Biochemist: The target is small nuclear ribonucleoprotein E, part of the spliceosome's Sm ring.

Its sequence: MSGLGATVVQNLIFRYLQNRSRIQVWLYEQVNMRIEGCIIGFDEYMNLVLDDAEEIHSKTKSRKQLGRIMLKGDNITLLQSVSN

The starting minibinder: GAKLLYILRLGSKTYVIFEVIKPANDGDETNLKRIYFLAVYDEKEGKLYMAQAVKLPSGKFRFELTREMAEIVREAVEIVKENGVDAEIVIID

This is the structural model for those sequences.
Amino acid sequence: MSGLGATVVQNLIFRYLQNRSRIQVWLYEQVNMRIEGCIIGFDEYMNLVLDDAEEIHSKTKSRKQLGRIMLKGDNITLLQSVSN
Amino acid sequence: GAKLLYILRLGSKTYVIFEVIKPANDGDETNLKRIYFLAVYDEKEGKLYMAQAVKLPSGKFRFELTREMAEIVREAVEIVKENGVDAEIVIID
Repeated sequence: MSGLGATVVQNLIFRYLQNRSRIQVWLYEQVNMRIEGCIIGFDEYMNLVLDDAEEIHSKTKSRKQLGRIMLKGDNITLLQSVSN
Repeated sequence: GAKLLYILRLGSKTYVIFEVIKPANDGDETNLKRIYFLAVYDEKEGKLYMAQAVKLPSGKFRFELTREMAEIVREAVEIVKENGVDAEIVIID
């Protein structure tokens, strides 16, 4: 009975996953960097799995390859798509 | 899980505010934590934005963001404010 709102939210986010779009993510305790990657999964707590992930340093704009990573949902401050 | 609190469809964009309820500590089901997000999906551009908020006791949603982050979501926050959501951005840097 209590799952209808979750289904709407999950369908909204899941629609975006079907396009394998790249996103940038800012993390709560990491003001000097952000992570960019292809979202390939998420769960009910908004934990995300990113593939081909890169760490982007805010000042230098340097990039470090991270491969496949998981991000805890409660650490996500901001997320945005970066390409279509 | 996630619980829908607010939804607005305006043009090609859908704005939602939702609550995620999780255990505050792994394995401790007796102490729950609530996390709030504003998400905006632009169907025309195929773009998604999502930002975490704190829900104050008054019911206001506060977005604690750096200046750079705030520039990304300011318009979305203004739109939900114009449409009935008590919300604010507080710059943390």

Where do they meet?

Structural biologist: The binder's fourth strand pairs with a target strand around Leu79, and nearby side chains cover the target's Val9, Tyr16, Trp26 and Met46. All structures and binding outcomes here are computed predictions, not measurements.

Biochemist: Each round mutates the best design so far. In strand 4, Met50 contacts target Met46 and Leu79. How does M50D look for binding?

Structural biologist: Very poor: predicted binding deteriorates sharply, and no reliable pose emerges. Burying a charge among hydrophobic residues is probably costly.

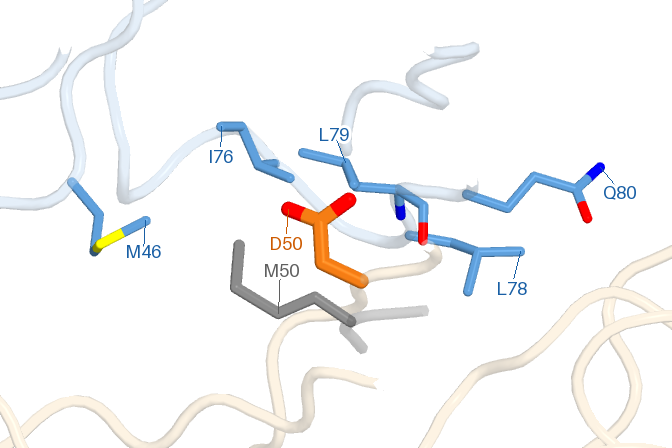
M50D overlaid on the earlier pose, with the old side chain gray, the new orange, and target residues including Met46 and Leu79 blue. Dashes in these pictures mark polar contacts in a single prediction; the text follows the consensus of the predictions, so the two can differ.

Biochemist: Phe18, in strand 2, rests on target Val9 and Met46. Before I order F18N, does it hurt binding?

Structural biologist: No, it's predicted to be essentially neutral. Asparagine only grazes target Ala6, so the ring seems dispensable.

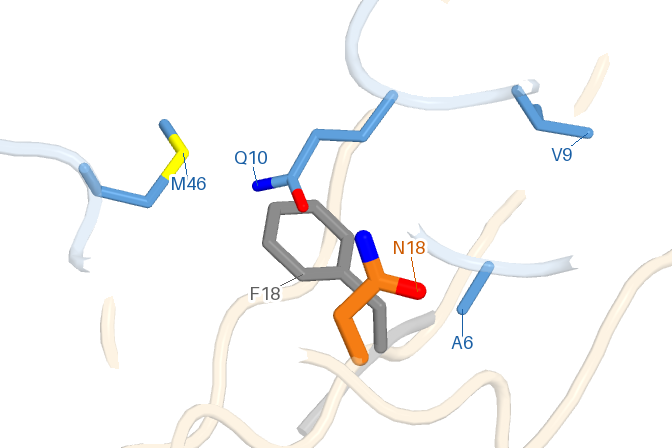
F18N near target Ala6, Val9 and Met46.

Biochemist: Tyr41, in strand 3, lies against target Tyr16. Is binding preserved with Y41I?

Structural biologist: Preserved and improved in the prediction, so it carries forward. Isoleucine keeps that contact and adds target Leu12, probably covering the helix's hydrophobic face better.

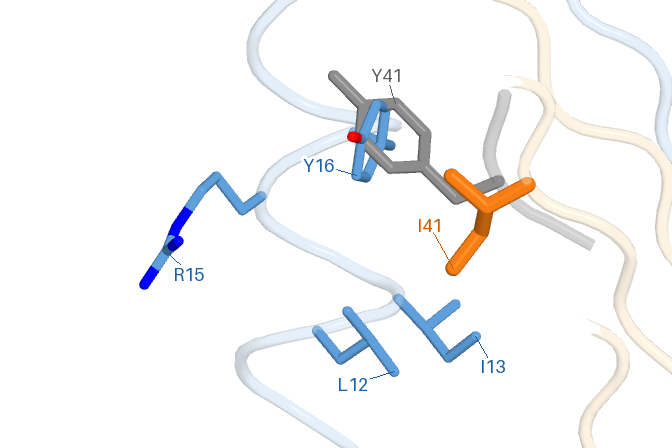
Y41I beside target Leu12 and Tyr16.

Biochemist: Strand 1's Gly1 skims target Ala6, Glu44 and Tyr45; strand 2's Val20 rests on that tyrosine. Is G1Y with V20E beneficial, detrimental or neutral?

Structural biologist: Strongly detrimental, as modelled. Tyr1 brushes target Met1 and Tyr45, while Glu20 stays against Tyr45. Charge may suit that aromatic patch poorly, but either mutation could be responsible.

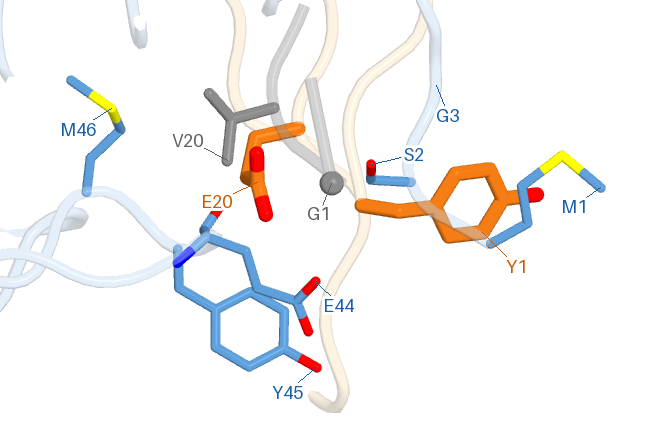
G1Y and V20E near target Met1, Glu44 and Tyr45.

Biochemist: Ile41 contacts target Leu12 and Tyr16; Ile72, in the binder's helix, meets target Trp26, Leu78 and Gln80. How does I41F with I72M look?

Structural biologist: Unremarkable, with predicted binding about unchanged. Phe41 adds target Ile13 and Met72 loses Gln80. Both may be tolerated, or their effects may cancel.

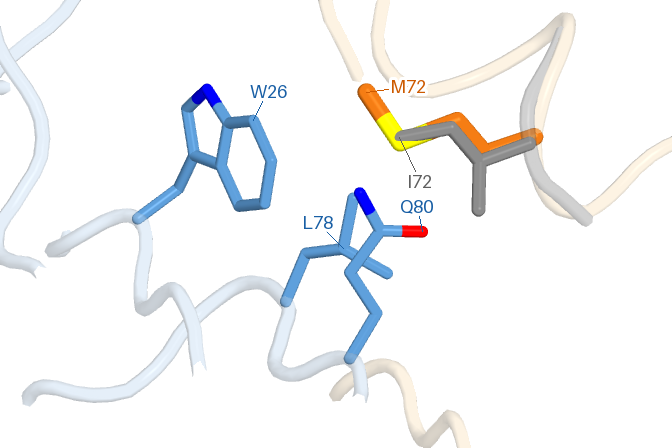
I72M near target Trp26, Leu78 and Gln80.

Biochemist: The binder's loop residue Glu43 touches and hydrogen-bonds to target Tyr16. Does E43D hurt?

Structural biologist: No, it's computed to be about neutral. Aspartate instead forms a salt bridge with target Arg15, perhaps an even trade.

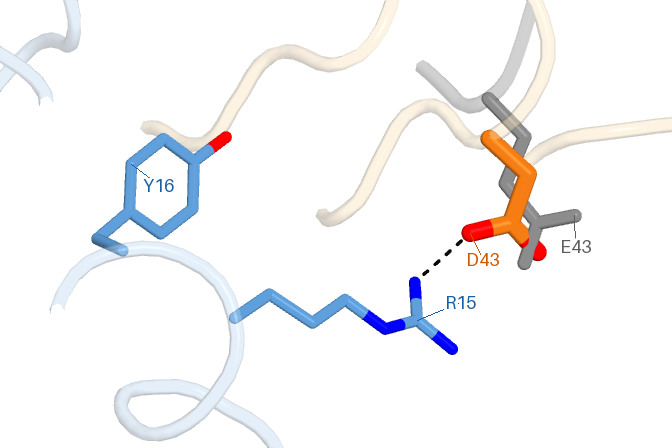
E43D beside target Arg15 and Tyr16.

Biochemist: Leu48, in strand 4, contacts target Ile13, Tyr16 and Leu17, with backbone hydrogen bonds to Ser81. Does L48Y preserve binding?

Structural biologist: Predicted binding improves, and the mutation stays. Tyrosine keeps the backbone bonds and loses Ile13, but adds packing against target Ile23, Leu79 and Ser81 and a hydrogen bond to Ser21. It plausibly fills space left open in this design.

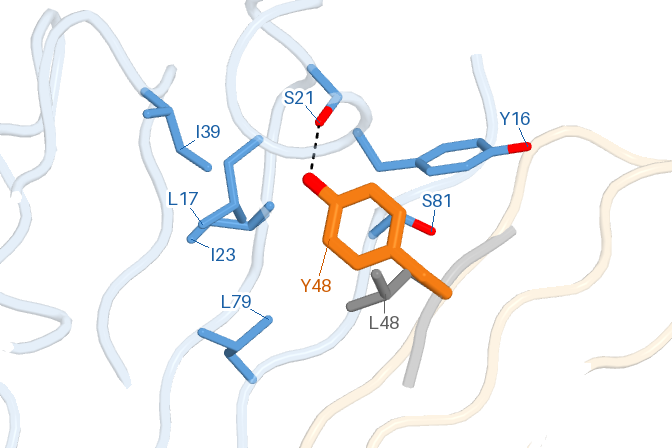
L48Y among target Tyr16, Ser21, Ile23 and Leu79.

Biochemist: Strand 1's Ala2 sits on target Val9, and strand 3's Ala39 hardly reaches target Ile13. Which label fits A2I with A39L?

Structural biologist: Beneficial, by prediction, so both join the best design so far. Ile2 contacts target Val9 and Glu44, while Leu39 grazes Ile13 and Leu17. Extra hydrophobic bulk may help, though neither mutation can take sole credit.

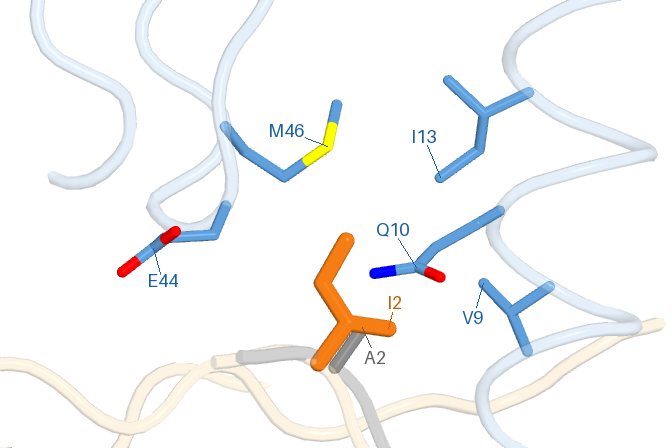
A2I beside target Val9 and Glu44.

Biochemist: Tyr48 nestles between target Tyr16, Ser21 and Ile23; the binder's helical Met69 covers target Trp26, Thr77 and Leu78. How does Y48L with M69Q look?

Structural biologist: Computed binding hardly moves. Leu48 retains Tyr16 and the backbone bonds, and Gln69 loses Thr77. Binder Leu39 now settles against target Ile13, possibly compensating.

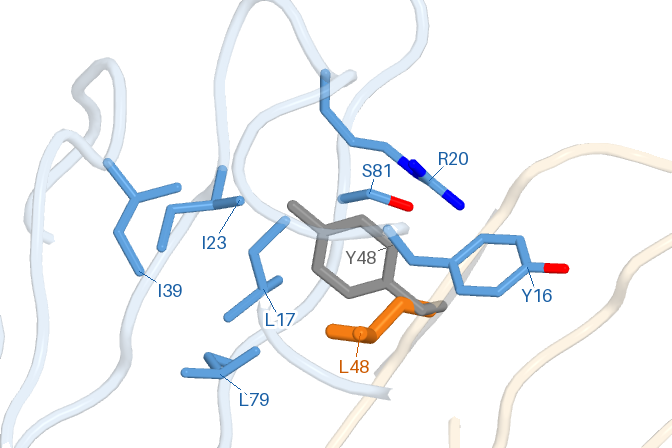
Y48L near target Tyr16, Ile23 and Ser81.

Biochemist: Leu39 only brushes target Ile13 and Leu17. Before L39R goes on the order sheet, does it hurt?

Structural biologist: Yes, predicted binding suffers. Arginine hydrogen-bonds to the target backbone at Leu12, Ile13 and Arg15, while binder Ile2 and Phe18 lose target Val9. Accommodating the charge probably disturbs packing along that helix.

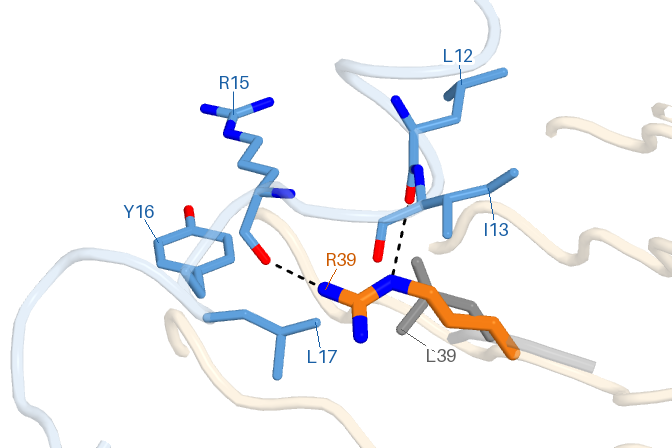
L39R beside target Leu12, Ile13 and Arg15.

Biochemist: Besides packing, Tyr48 hydrogen-bonds to target Ser21 and the Tyr16 backbone. Is binding preserved with Y48L alone?

Structural biologist: Yes, essentially preserved in the model, although those bonds and much packing disappear. Tyrosine's earlier advantage seems to depend on context: binder Leu39, absent then, again meets target Ile13 and may compensate.

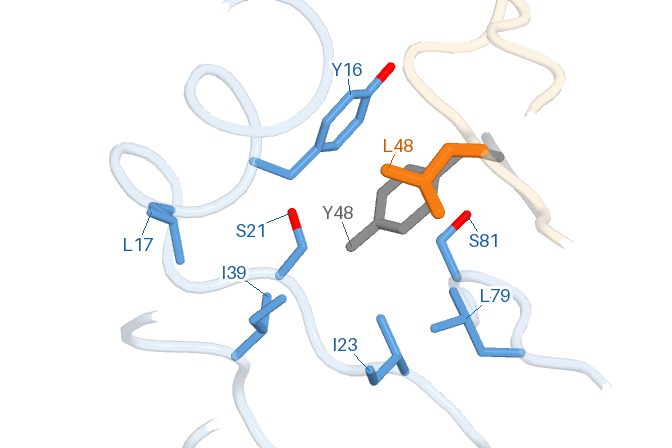
Y48L near target Tyr16, Leu17 and Ser21.

Biochemist: Strand 4's Lys47 skims target Ser81 and Ser83, while Tyr48 occupies its pocket by target Tyr16. Your label for K47E with Y48L?

Structural biologist: Neutral, as predicted. Glu47 grazes target Tyr16 and Ser81, while Leu48 contacts Tyr16 and Leu79. The strand pairing survives, which may suffice.

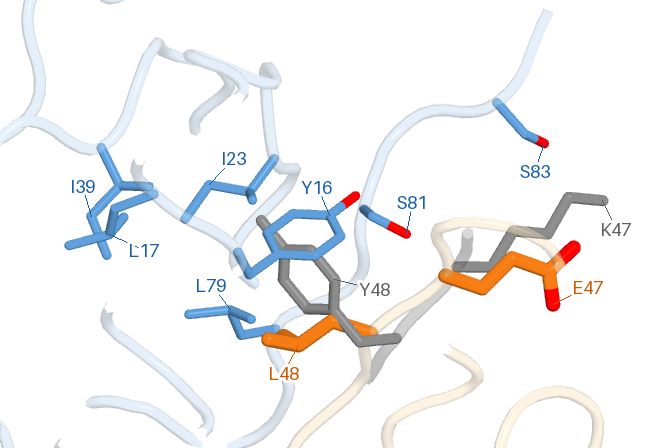
K47E and Y48L near target Tyr16, Leu79 and Ser81.

Biochemist: Gly46, in strand 4, scarcely meets target Ser81. How does G46N look?

Structural biologist: Unremarkable, with similar binding expected. Asparagine only brushes target Tyr16, apparently adding little.

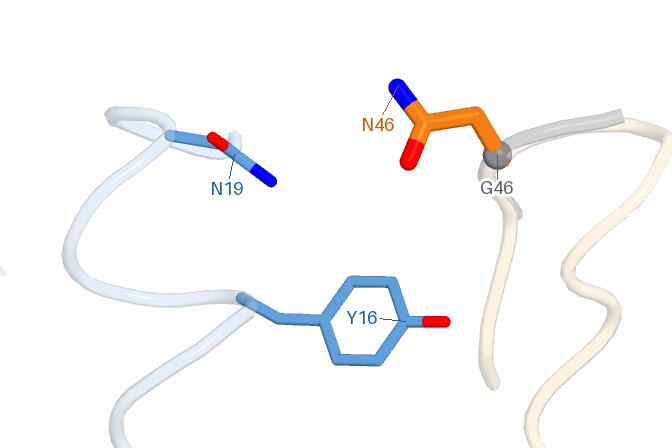
G46N near target Tyr16 and Asn19.

Biochemist: Met50 sits against target Met46 and Leu79, pairing with the latter's backbone. Does M50F hurt?

Structural biologist: Yes, modelled binding weakens, although phenylalanine keeps those contacts and adds target Ile13. A rigid ring may fit less comfortably than flexible methionine, so hydrophobicity alone seems insufficient.

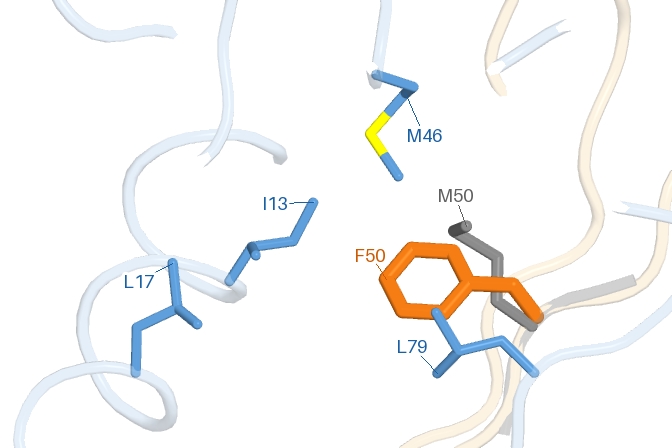
M50F among target Ile13, Met46 and Leu79.

Biochemist: Lys47 makes only glancing contact with target Ser81 and Ser83. Is binding preserved with K47E alone?

Structural biologist: Yes, predicted binding holds. Glutamate gains a hydrogen bond to Ser83, probably too peripheral to matter.

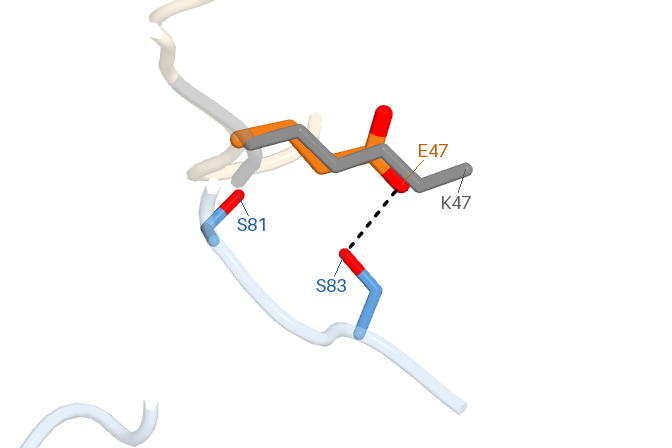
K47E beside target Ser81 and Ser83.

Biochemist: Pro23, in strand 2, leans on target Tyr45. Is P23D beneficial, detrimental or neutral?

Structural biologist: Neutral in the prediction. Aspartate finds no lasting target contact, suggesting that proline's contribution is small.

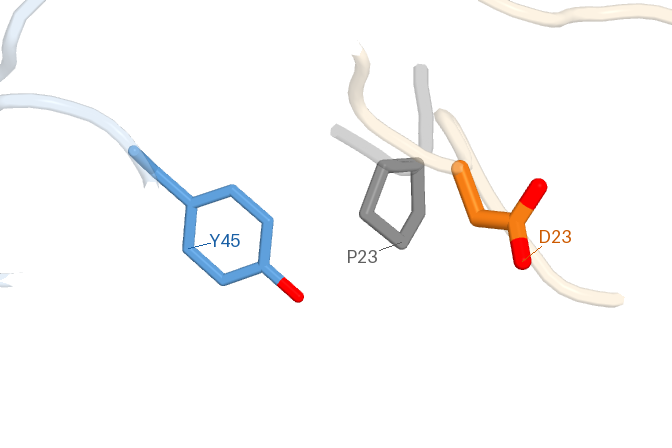
P23D near target Tyr45.

Biochemist: Met69 covers target Trp26, Thr77 and Leu78. How does M69N look?

Structural biologist: Expected binding is much the same. Asparagine keeps Trp26 and Leu78, which may be enough, even though binder Glu68 loses its salt bridge to target Arg34.

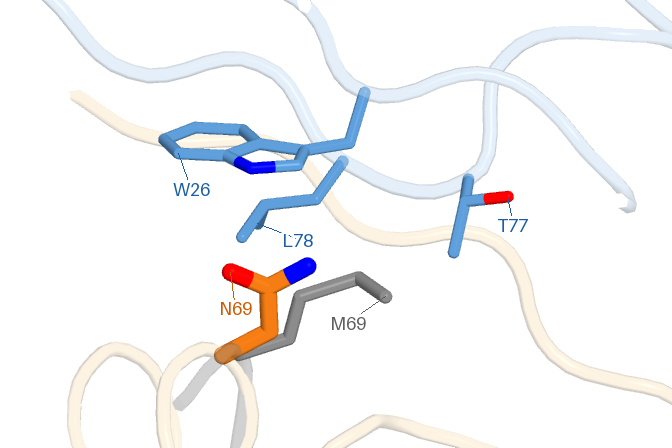
M69N near target Trp26, Thr77 and Leu78.

Biochemist: Leu4, in strand 1, touches target Gly5 and Val9. Before I order L4D, does it hurt?

Structural biologist: No, it's modelled as essentially neutral. Aspartate contacts target Thr7 and Val8 and hydrogen-bonds to the backbone of Val8 and Val9, perhaps offsetting lost hydrophobic packing.

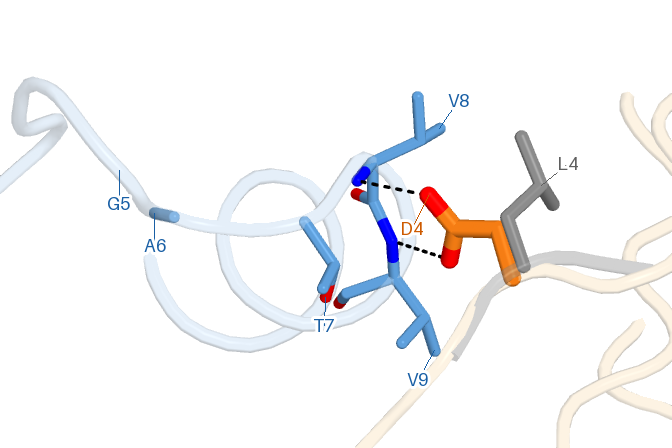
L4D beside target Thr7, Val8 and Val9.

Biochemist: Gly46 grazes target Ser81, and Tyr48 spans target Tyr16, Ile23 and Leu79. Does G46N with Y48L preserve binding?

Structural biologist: Yes, essentially, according to the prediction. Both new side chains rest on Tyr16, and binder Leu39 again meets target Ile13, possibly making up for the missing ring.

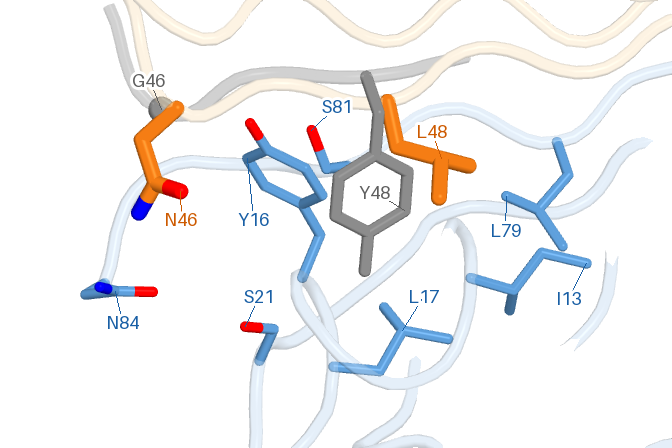
G46N and Y48L near target Ile13, Tyr16 and Ser81.

Biochemist: Which design is best overall?

Structural biologist: The one carrying A2I, A39L, Y41I and L48Y. Its predicted binding is far better than the start's, with a confidently modelled interface.

Its sequence: GIKLLYILRLGSKTYVIFEVIKPANDGDETNLKRIYFLLVIDEKEGKYYMAQAVKLPSGKFRFELTREMAEIVREAVEIVKENGVDAEIVIID

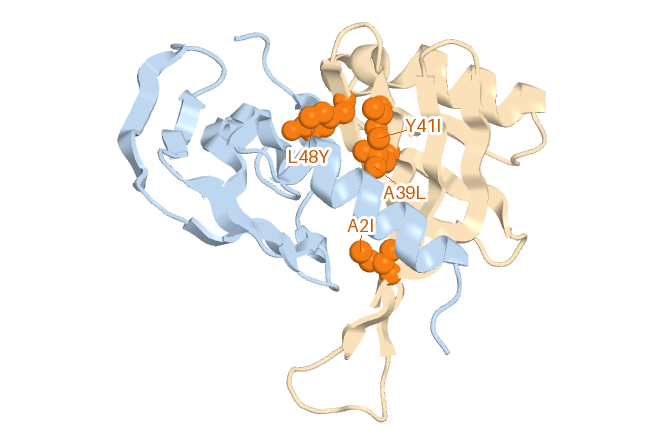
The final complex, with the target pale blue, the binder pale orange and the side chains that differ from the start as orange spheres.

Biochemist: What does this target want from a binder?

Structural biologist: The predictions favor a paired strand flanked by well-fitted hydrophobic side chains. Binder positions 48, 50 and 52 make backbone bonds to target Ser81, Leu79 and Thr77. Methionine is preferred at 50, isoleucine suits 41, and Ile2 with Leu39 helps along the target's helix. Tyrosine suits 48, though leucine does about as well once that pair is present. Binder Lys22 and Lys33 form salt bridges with target Asp74, but their importance is untested.

Binder positions 4, 18, 23, 43, 46, 47 and 69 tolerate the polar replacements tried, without predicted gain. The predictions argue against aspartate or phenylalanine at 50, arginine at 39, and G1Y combined with V20E. Added contacts appear to help only when the side chain's shape and chemistry suit its surroundings.